The target is a bacterial transcription regulator, a PadR N-terminal domain-containing protein: MRNVSAADLEGVLPLSRSLLHLLLALQEGARHGYAVKKRVEALSNGVVKMGPGTLYTTIQRAEDQGLVRESHERPPEEQDQAQRRYYELTDLGRAALAAEVDRLDVFVASARAALGGATA

The starting binder is an antibody Fv: VH: QVQLVQSGAEVKKPGSSVKVSCKASGGTFSIYFISWVRQAPGQGLEYLGYIFPRLDFSRYNQKFKGRVTITADKSTSTAYMELSSLRSEDTAVYYCARWDLSIGSGDSKLYWGQGTMVTVSS VL: DVVMTQSPLSLPVTLGQPASISCRSSQSLLVFSGATSLYWFQQRPGQSPRRLIYKVSNRDSGVPDRFSGSGSGTDFTLKISRVEAEDVGVYYCMQDIDFIWTFGQGTKLEIK

Computed backbone of the complex, before any changes:
Amino acid sequence: MRNVSAADLEGVLPLSRSLLHLLLALQEGARHGYAVKKRVEALSNGVVKMGPGTLYTTIQRAEDQGLVRESHERPPEEQDQAQRRYYELTDLGRAALAAEVDRLDVFVASARAALGGATA
Amino acid sequence: QVQLVQSGAEVKKPGSSVKVSCKASGGTFSIYFISWVRQAPGQGLEYLGYIFPRLDFSRYNQKFKGRVTITADKSTSTAYMELSSLRSEDTAVYYCARWDLSIGSGDSKLYWGQGTMVTVSS
Amino acid sequence: DVVMTQSPLSLPVTLGQPASISCRSSQSLLVFSGATSLYWFQQRPGQSPRRLIYKVSNRDSGVPDRFSGSGSGTDFTLKISRVEAEDVGVYYCMQDIDFIWTFGQGTKLEIK
Repeated sequence: MRNVSAADLEGVLPLSRSLLHLLLALQEGARHGYAVKKRVEALSNGVVKMGPGTLYTTIQRAEDQGLVRESHERPPEEQDQAQRRYYELTDLGRAALAAEVDRLDVFVASARAALGGATA
Repeated sequence: QVQLVQSGAEVKKPGSSVKVSCKASGGTFSIYFISWVRQAPGQGLEYLGYIFPRLDFSRYNQKFKGRVTITADKSTSTAYMELSSLRSEDTAVYYCARWDLSIGSGDSKLYWGQGTMVTVSS
Repeated sequence: DVVMTQSPLSLPVTLGQPASISCRSSQSLLVFSGATSLYWFQQRPGQSPRRLIYKVSNRDSGVPDRFSGSGSGTDFTLKISRVEAEDVGVYYCMQDIDFIWTFGQGTKLEIK
């Protein structure tokens, strides 16, 4: 397992839209690839859809950056799916998601101020 | 820039708990986490754990498993460290430290509180 | 757990002379990004710690250029080219693998 630290956050932020959705989809726990795809669609109310190529390219990119790893954890209702590959967030992945959410929160606040001033 | 002000010194009996606060003020937007470190008299620095306040995501040094809890209140810009089941060996100065991460063109910065002396005696 | 070992633990130095502090980690501190997660701290008497060096060799803002860090893999060095009276204190190396900090034992620098 490769080492991760705070220095890696500087290298992975800001997150791409695909990475952000992947990390959000894994925040609740380990998921296999198809479950990630469905969760991403649900999180974006259908606006963001990952095709098979994009899905696994994004997962690979997340693994290469130390944000995600393969997991042996299974949701209780999916224990009999032991042959599927499940993925989970690393501590770096959790930290990157938190940091990106903070960055976006500031951006949204600025955007709302600008839009509110324009509409008032 | 950022200033961290910790709560005042405390004297505690063995078996009790202590909760130290760390309030941040000043500075500009940054992505950061808060770490807690202690130093027994005449000893080196010992790490307790950290928190990313926005998601209340924390991890602890395994040495203190079950005894330390680190929390944060975003509305007051205050982090807390609680240590339970106190022993005489827990007598130390407790520091909070805020690590502001370098994202984009900003410089990484690390700020320290002034320290809080916690004395555990029977 | 990553163990950080400093030497010497006590370092008496004559004013104006160089000082060198060694730090060894029990494992590589190289991380995914290609950085090496090794830091140096100074704690003056009665004060909170202050970070001097981050990522092996980068000085924090306001740190005099007489302080320099070097090293790779598991072996690292902090050097002070000319010790001044204000340099008295304890120096720590530190690593943050998995965001868990581990400090060396500390090196007490004194003027003899």

Binder residues carry H: for the heavy chain or L: for the light chain, and target residues have no prefix. Numbering runs sequentially along each chain and follows no antibody scheme.

The site has two main parts. The light chain mostly holds the target's N-terminal stretch, from R2 into a short helix at A6 to E10. The heavy chain shares that helix and lies along another, where small A95, A98 and A99 sit among charged D91, R94, D102 and D105.

All structures and binding effects here come from computation, not experiment. Each mutant is compared with the template, meaning the best design so far.

What happens to affinity when L:V31L, L:S33F and L:F99I are introduced together?

Prediction: Affinity holds steady, and the template stays. L:F33 trades serine's hydrogen bonds to D8 for packing against D8, G11, V12 and Q65, while L:L31 extends to S5. L:I99 leaves the patch formed by S5, A6, L9, L92 and A95 and touches D91. The gains and losses may cancel.

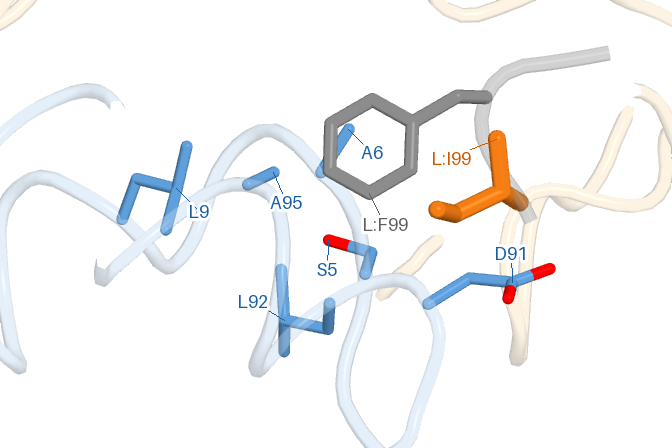
L:F99I near S5, A6, L9, D91, L92 and A95, with the old side chain gray, the new one orange and target residues blue. Throughout, dashed lines are the polar contacts of just the one model drawn; the text follows the consensus of the predictions, so the two can differ.

Say we engineer L:D98N into the binder. Gain, loss, or no real change?

Prediction: No real change, so L:D98 stays. This CDR-L3 residue hydrogen-bonds to V4 backbone to backbone, which asparagine does as readily as aspartate.

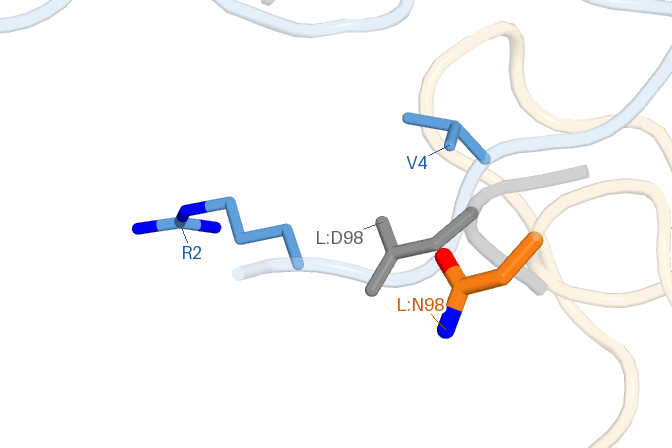
L:D98N beside target residues R2 and V4.

Do H:R54N, L:D96N and L:D98M disrupt association with the target?

Prediction: Yes, severely. The mutant cannot be placed reliably on the target and is dropped. In the template, H:R54 forms salt bridges with D102 and D105, while L:D96 and L:D98 bond to the backbones of A6 and V4, respectively. Removing a positive charge opposite an acidic patch is a plausible cost, though its share is unknown.

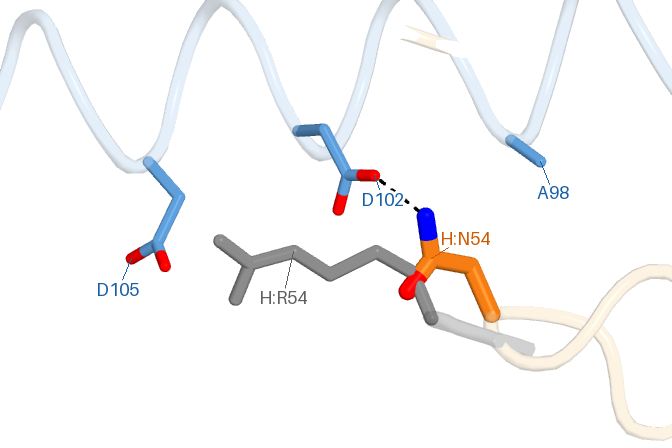
H:R54N with target residues A98, D102 and D105.

What verdict would you give L:D96N alone?

Prediction: Unfavourable; binding goes down. The hydrogen bond to the A6 backbone disappears, as do H:W99's packing on A6 and L:S37's bond to S5. A carboxylate generally accepts a backbone NH more strongly than an amide does, so the aspartate, which stays, probably steadies this whole corner.

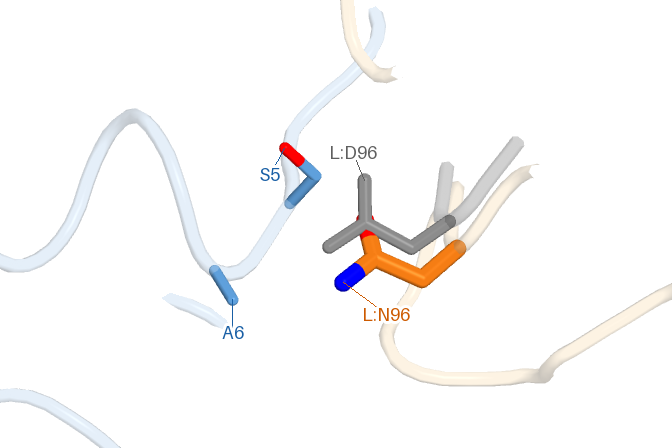
L:D96N next to target residues S5 and A6.

Does L:F99H strengthen binding?

Prediction: No, binding stays about the same, and the template is unchanged. The more polar histidine only grazes V4, S5 and A6, giving up phenylalanine's broad packing. The binder shifts, however, bringing H:F33 onto L9, H:R54 onto A98 and H:L55 onto A95, which may compensate.

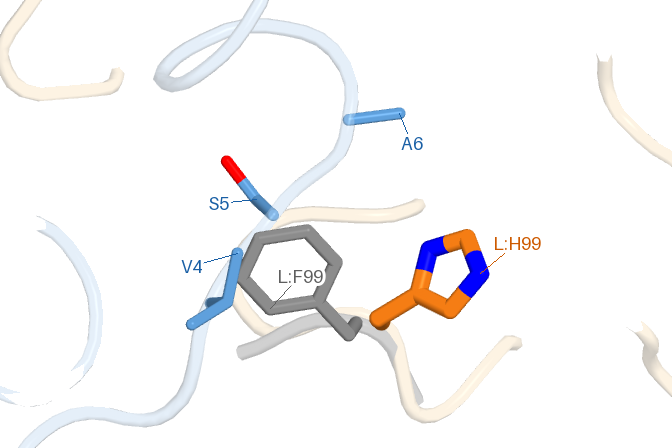
L:F99H near V4, S5 and A6, with the old binder laid onto the new pose.

What happens to affinity when H:I31V is introduced?

Prediction: Affinity rises, and this mutant becomes the template. In CDR-H1, both isoleucine and valine rest against A99, so the contacts do not explain why removing one carbon helps.

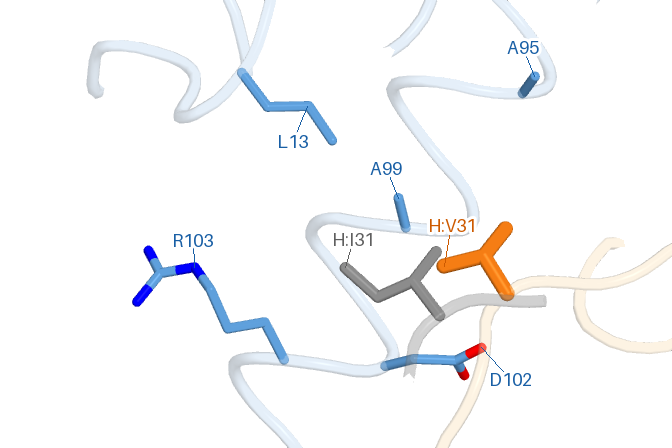
H:I31V among target residues L13, A95, A99, D102 and R103.

Say we build in H:W99R and L:F99R. Gain, loss, or no real change?

Prediction: A large loss, and the mutant is discarded. No dependable bound arrangement emerges. In the template both aromatic rings touch A6, and L:F99 also covers S5, D91, L92 and A95. Crowding positive charges onto this largely nonpolar patch probably costs too much, even with D91 nearby.

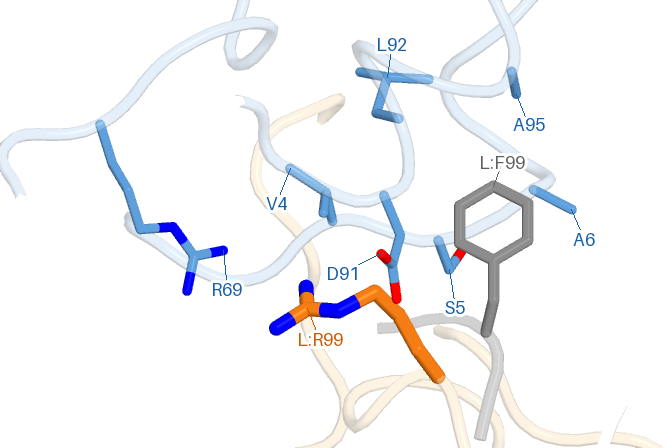
L:F99R laid onto the earlier design's pose, near S5, A6, D91, L92 and A95.

Do H:F52L and H:L101V disrupt association?

Prediction: No, association is promoted, and both join the template. In CDR-H2, H:L52 keeps phenylalanine's contact with A95 and adds R94. In CDR-H3, H:V101 meets L9 just as leucine does. Smaller hydrophobic side chains may seat better here, although H:Y50 loses a hydrogen bond to D91. Neither substitution can be credited alone.

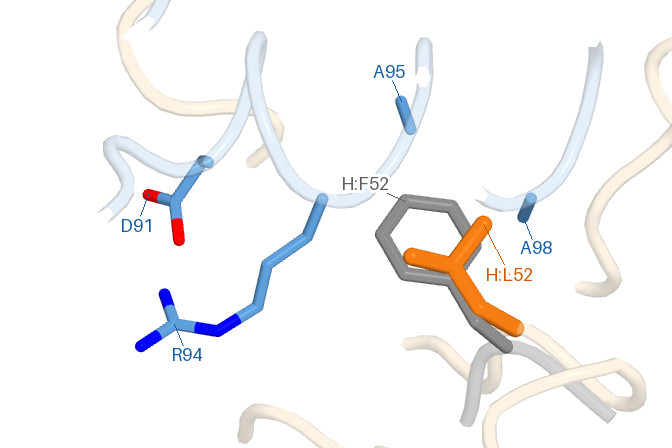
H:F52L facing target residues D91, R94, A95 and A98.

What verdict would you give H:L52W, H:I103V and L:F99M?

Prediction: Strongly unfavourable; binding drops sharply, and none is kept. H:W52 touches L9 in place of R94 and A95, and L:M99 has no lasting hold on the target. H:V103 retains L13 and R103 and adds P14. H:R54 and H:L55 lose packing along the helix, hinting that the bulky tryptophan pushes CDR-H2 out of place.

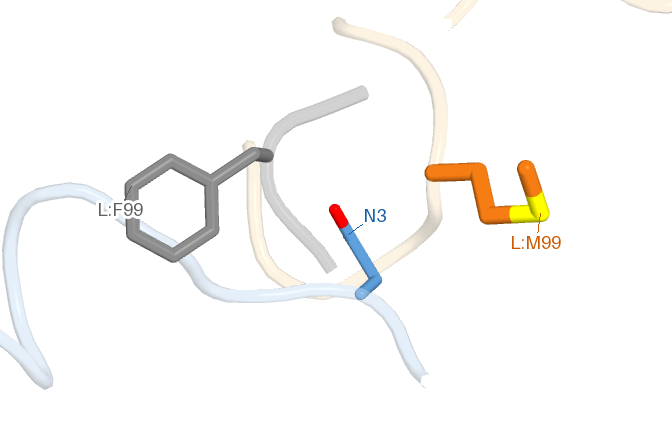
L:F99M with target residue N3, the old binder overlaid on the new pose.

Does H:L55R strengthen binding?

Prediction: No, binding gets much weaker, so leucine stays. Leucine lies against R94, L97 and A98, whereas arginine moves along to A98, V101 and D102 and forms a salt bridge with D105. Its neighbour H:R54 loses contact with A98 and V101, and H:L52 with R94. The new charge pair apparently cannot repay the disturbed packing.

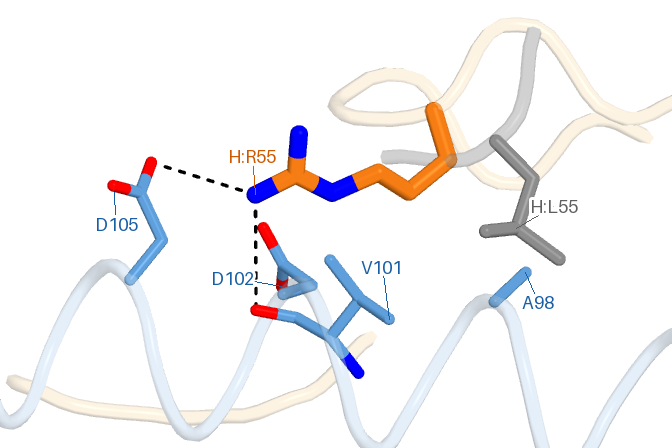
H:L55R near A98, V101, D102 and D105, with the old binder laid onto the new pose.

What happens to affinity with H:L52F and L:I97L?

Prediction: Affinity falls, and the template stands. Restoring H:F52 keeps the contact with A95 but gives up R94, while L:L97 touches N3 as isoleucine does. This fits a preference for leucine at H:52, though the light-chain substitution could also contribute.

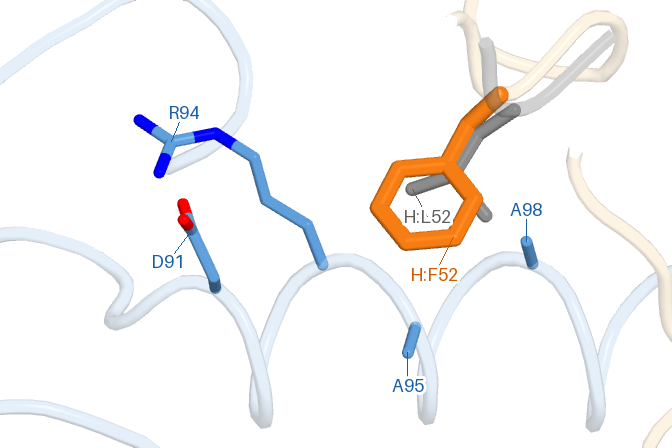
H:L52F facing target residues D91, R94, A95 and A98.

Say we combine H:I103T, L:F32L and L:D98E. Gain, loss, or no real change?

Prediction: Gain, and all three enter the template. One carbon longer than aspartate, L:E98 keeps the backbone bond to V4, no longer sits close to the like-charged D91, and forms a salt bridge with R69. H:T103 holds L13 but releases R103, and L:L32 lets go of D64 and G66. Better charge pairing is an appealing explanation, but this mutant does not isolate it.

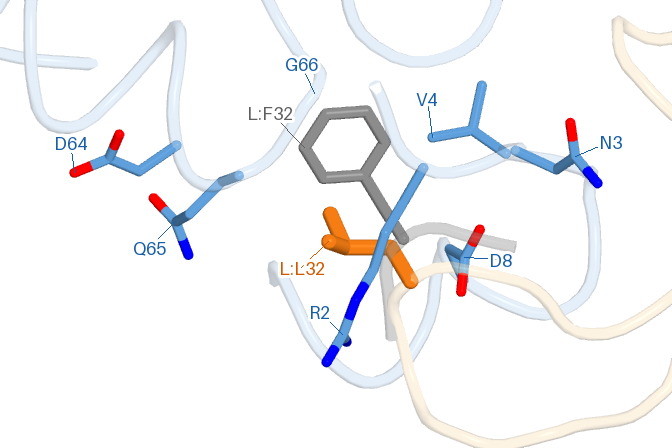
L:F32L among target residues R2, N3, V4, D8, D64, Q65 and G66.

Does the reversal L:L32F disrupt association?

Prediction: No, association is essentially unaffected, and leucine remains. The ring regains D64 and G66, while neighbouring CDR-L1 residues lose contacts with N3. This suggests that the preceding gain owes more to H:I103T, L:D98E or both.

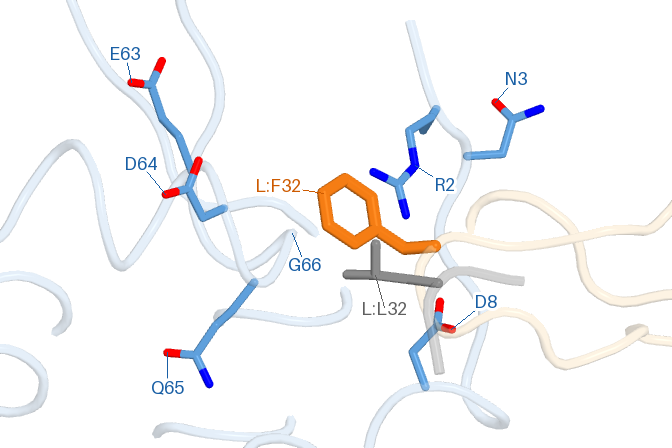
L:L32F with target residues R2, N3, D8 and E63 to G66.

What verdict would you give L:Q27H?

Prediction: Neutral; binding is flat, and the substitution is not kept. Glutamine only brushes N3, and histidine makes no consistent contact, so little seems to be at stake on this rim.

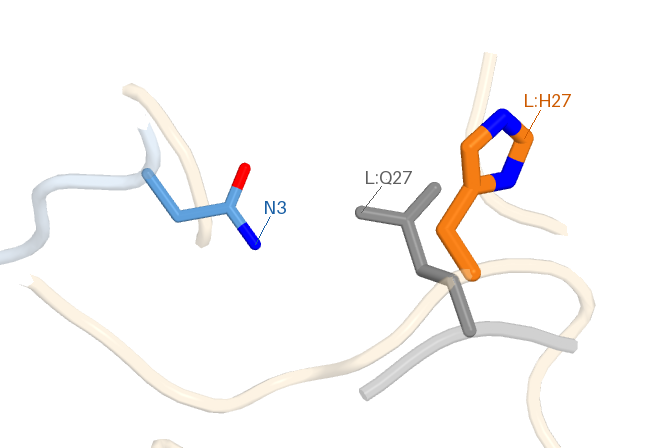
L:Q27H with target residue N3.

Does L:S28Q strengthen binding?

Prediction: No, binding stays about level, and serine remains. Backbone hydrogen bonds from L:28 and L:30 to N3 are lost, along with that from L:32 to D8. They may be worth little, perhaps because water can replace them.

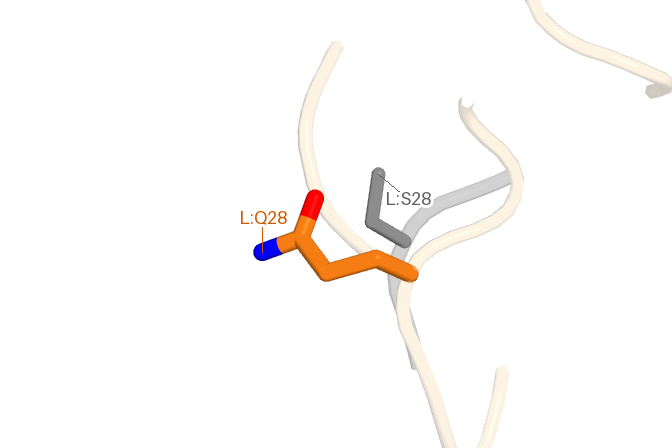
L:S28Q, with no target residue near enough to be drawn.

What happens to affinity when H:F57N, H:R59L and H:T103S are introduced?

Prediction: Affinity falls steeply, and the template is retained. H:L59 cannot form arginine's salt bridge with D91, H:N57 still meets R94 but without an aromatic face, and H:S103, lacking threonine's methyl group, slips off L13. Any of these could matter, and their effects cannot be separated.

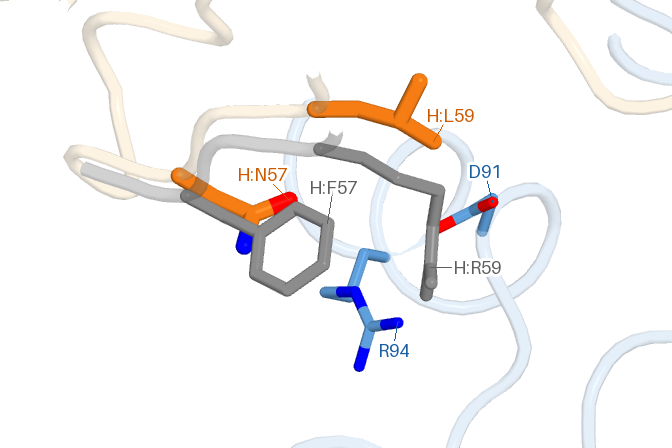
H:R59L and H:F57N opposite target residues D91 and R94.

Say we engineer in L:L32R. Gain, loss, or no real change?

Prediction: No real change, so leucine stays. Arginine leaves R2 and V4 to lie along D64, Q65 and G66, bonding to the D64 backbone. This position's backbone bonds to N3 and D8 persist with phenylalanine, leucine and arginine alike, which may explain its tolerance.

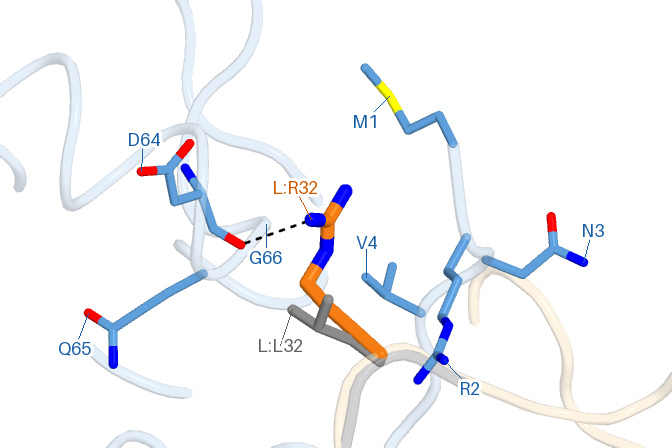
L:L32R among target residues M1 to V4 and D64 to G66.

The best design overall carries H:I31V, H:F52L, H:L101V, H:I103T, L:F32L and L:D98E. It is predicted to bind far better than the start, with a confidently modelled interface.

Its sequence is: VH: QVQLVQSGAEVKKPGSSVKVSCKASGGTFSVYFISWVRQAPGQGLEYLGYILPRLDFSRYNQKFKGRVTITADKSTSTAYMELSSLRSEDTAVYYCARWDVSTGSGDSKLYWGQGTMVTVSS VL: DVVMTQSPLSLPVTLGQPASISCRSSQSLLVLSGATSLYWFQQRPGQSPRRLIYKVSNRDSGVPDRFSGSGSGTDFTLKISRVEAEDVGVYYCMQDIEFIWTFGQGTKLEIK

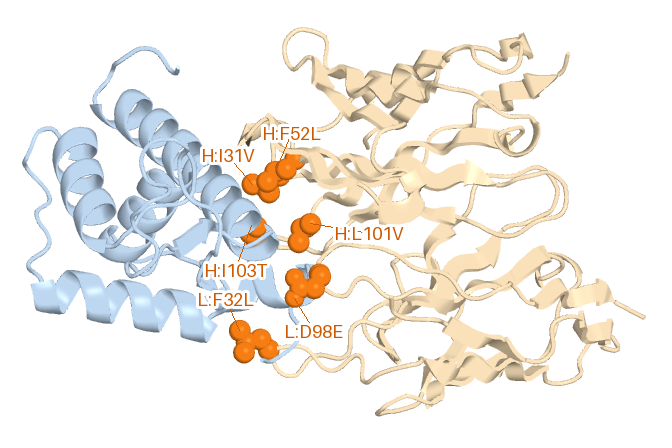
The whole final complex, with the target pale blue, the binder pale orange and side chains that differ from the start as orange spheres.

So what does this target want? Along the helix from D91 to D105, the predictions favour positive charge at the ends and compact hydrophobic side chains between them. H:R59 pairs with D91 and H:R54 with D102 and D105, while H:V31, H:L52, H:L55 and H:F57 cover the alanines and R94. Mutants lacking either arginine are predicted to bind far worse, though each carries other substitutions too.

Around the N-terminus, the predictions favour an aspartate at L:96 and nonpolar cover for A6 and L9, supplied by H:W99, L:F99 and H:V101, with H:T103 against L13. Backbone bonds from L:32 and L:98 hold N3 and V4, and a glutamate at L:98 can also reach R69. The side chains tried at L:27, L:28 and L:32 make little difference, and L:99 tolerates histidine.

The predictions argue against asparagine at L:96 and arginine at H:55, each of which weakens modelled binding on its own. With less certainty, because the evidence comes from combined substitutions, they also disfavour bulky aromatics at H:52 and arginines in place of the rings around A6.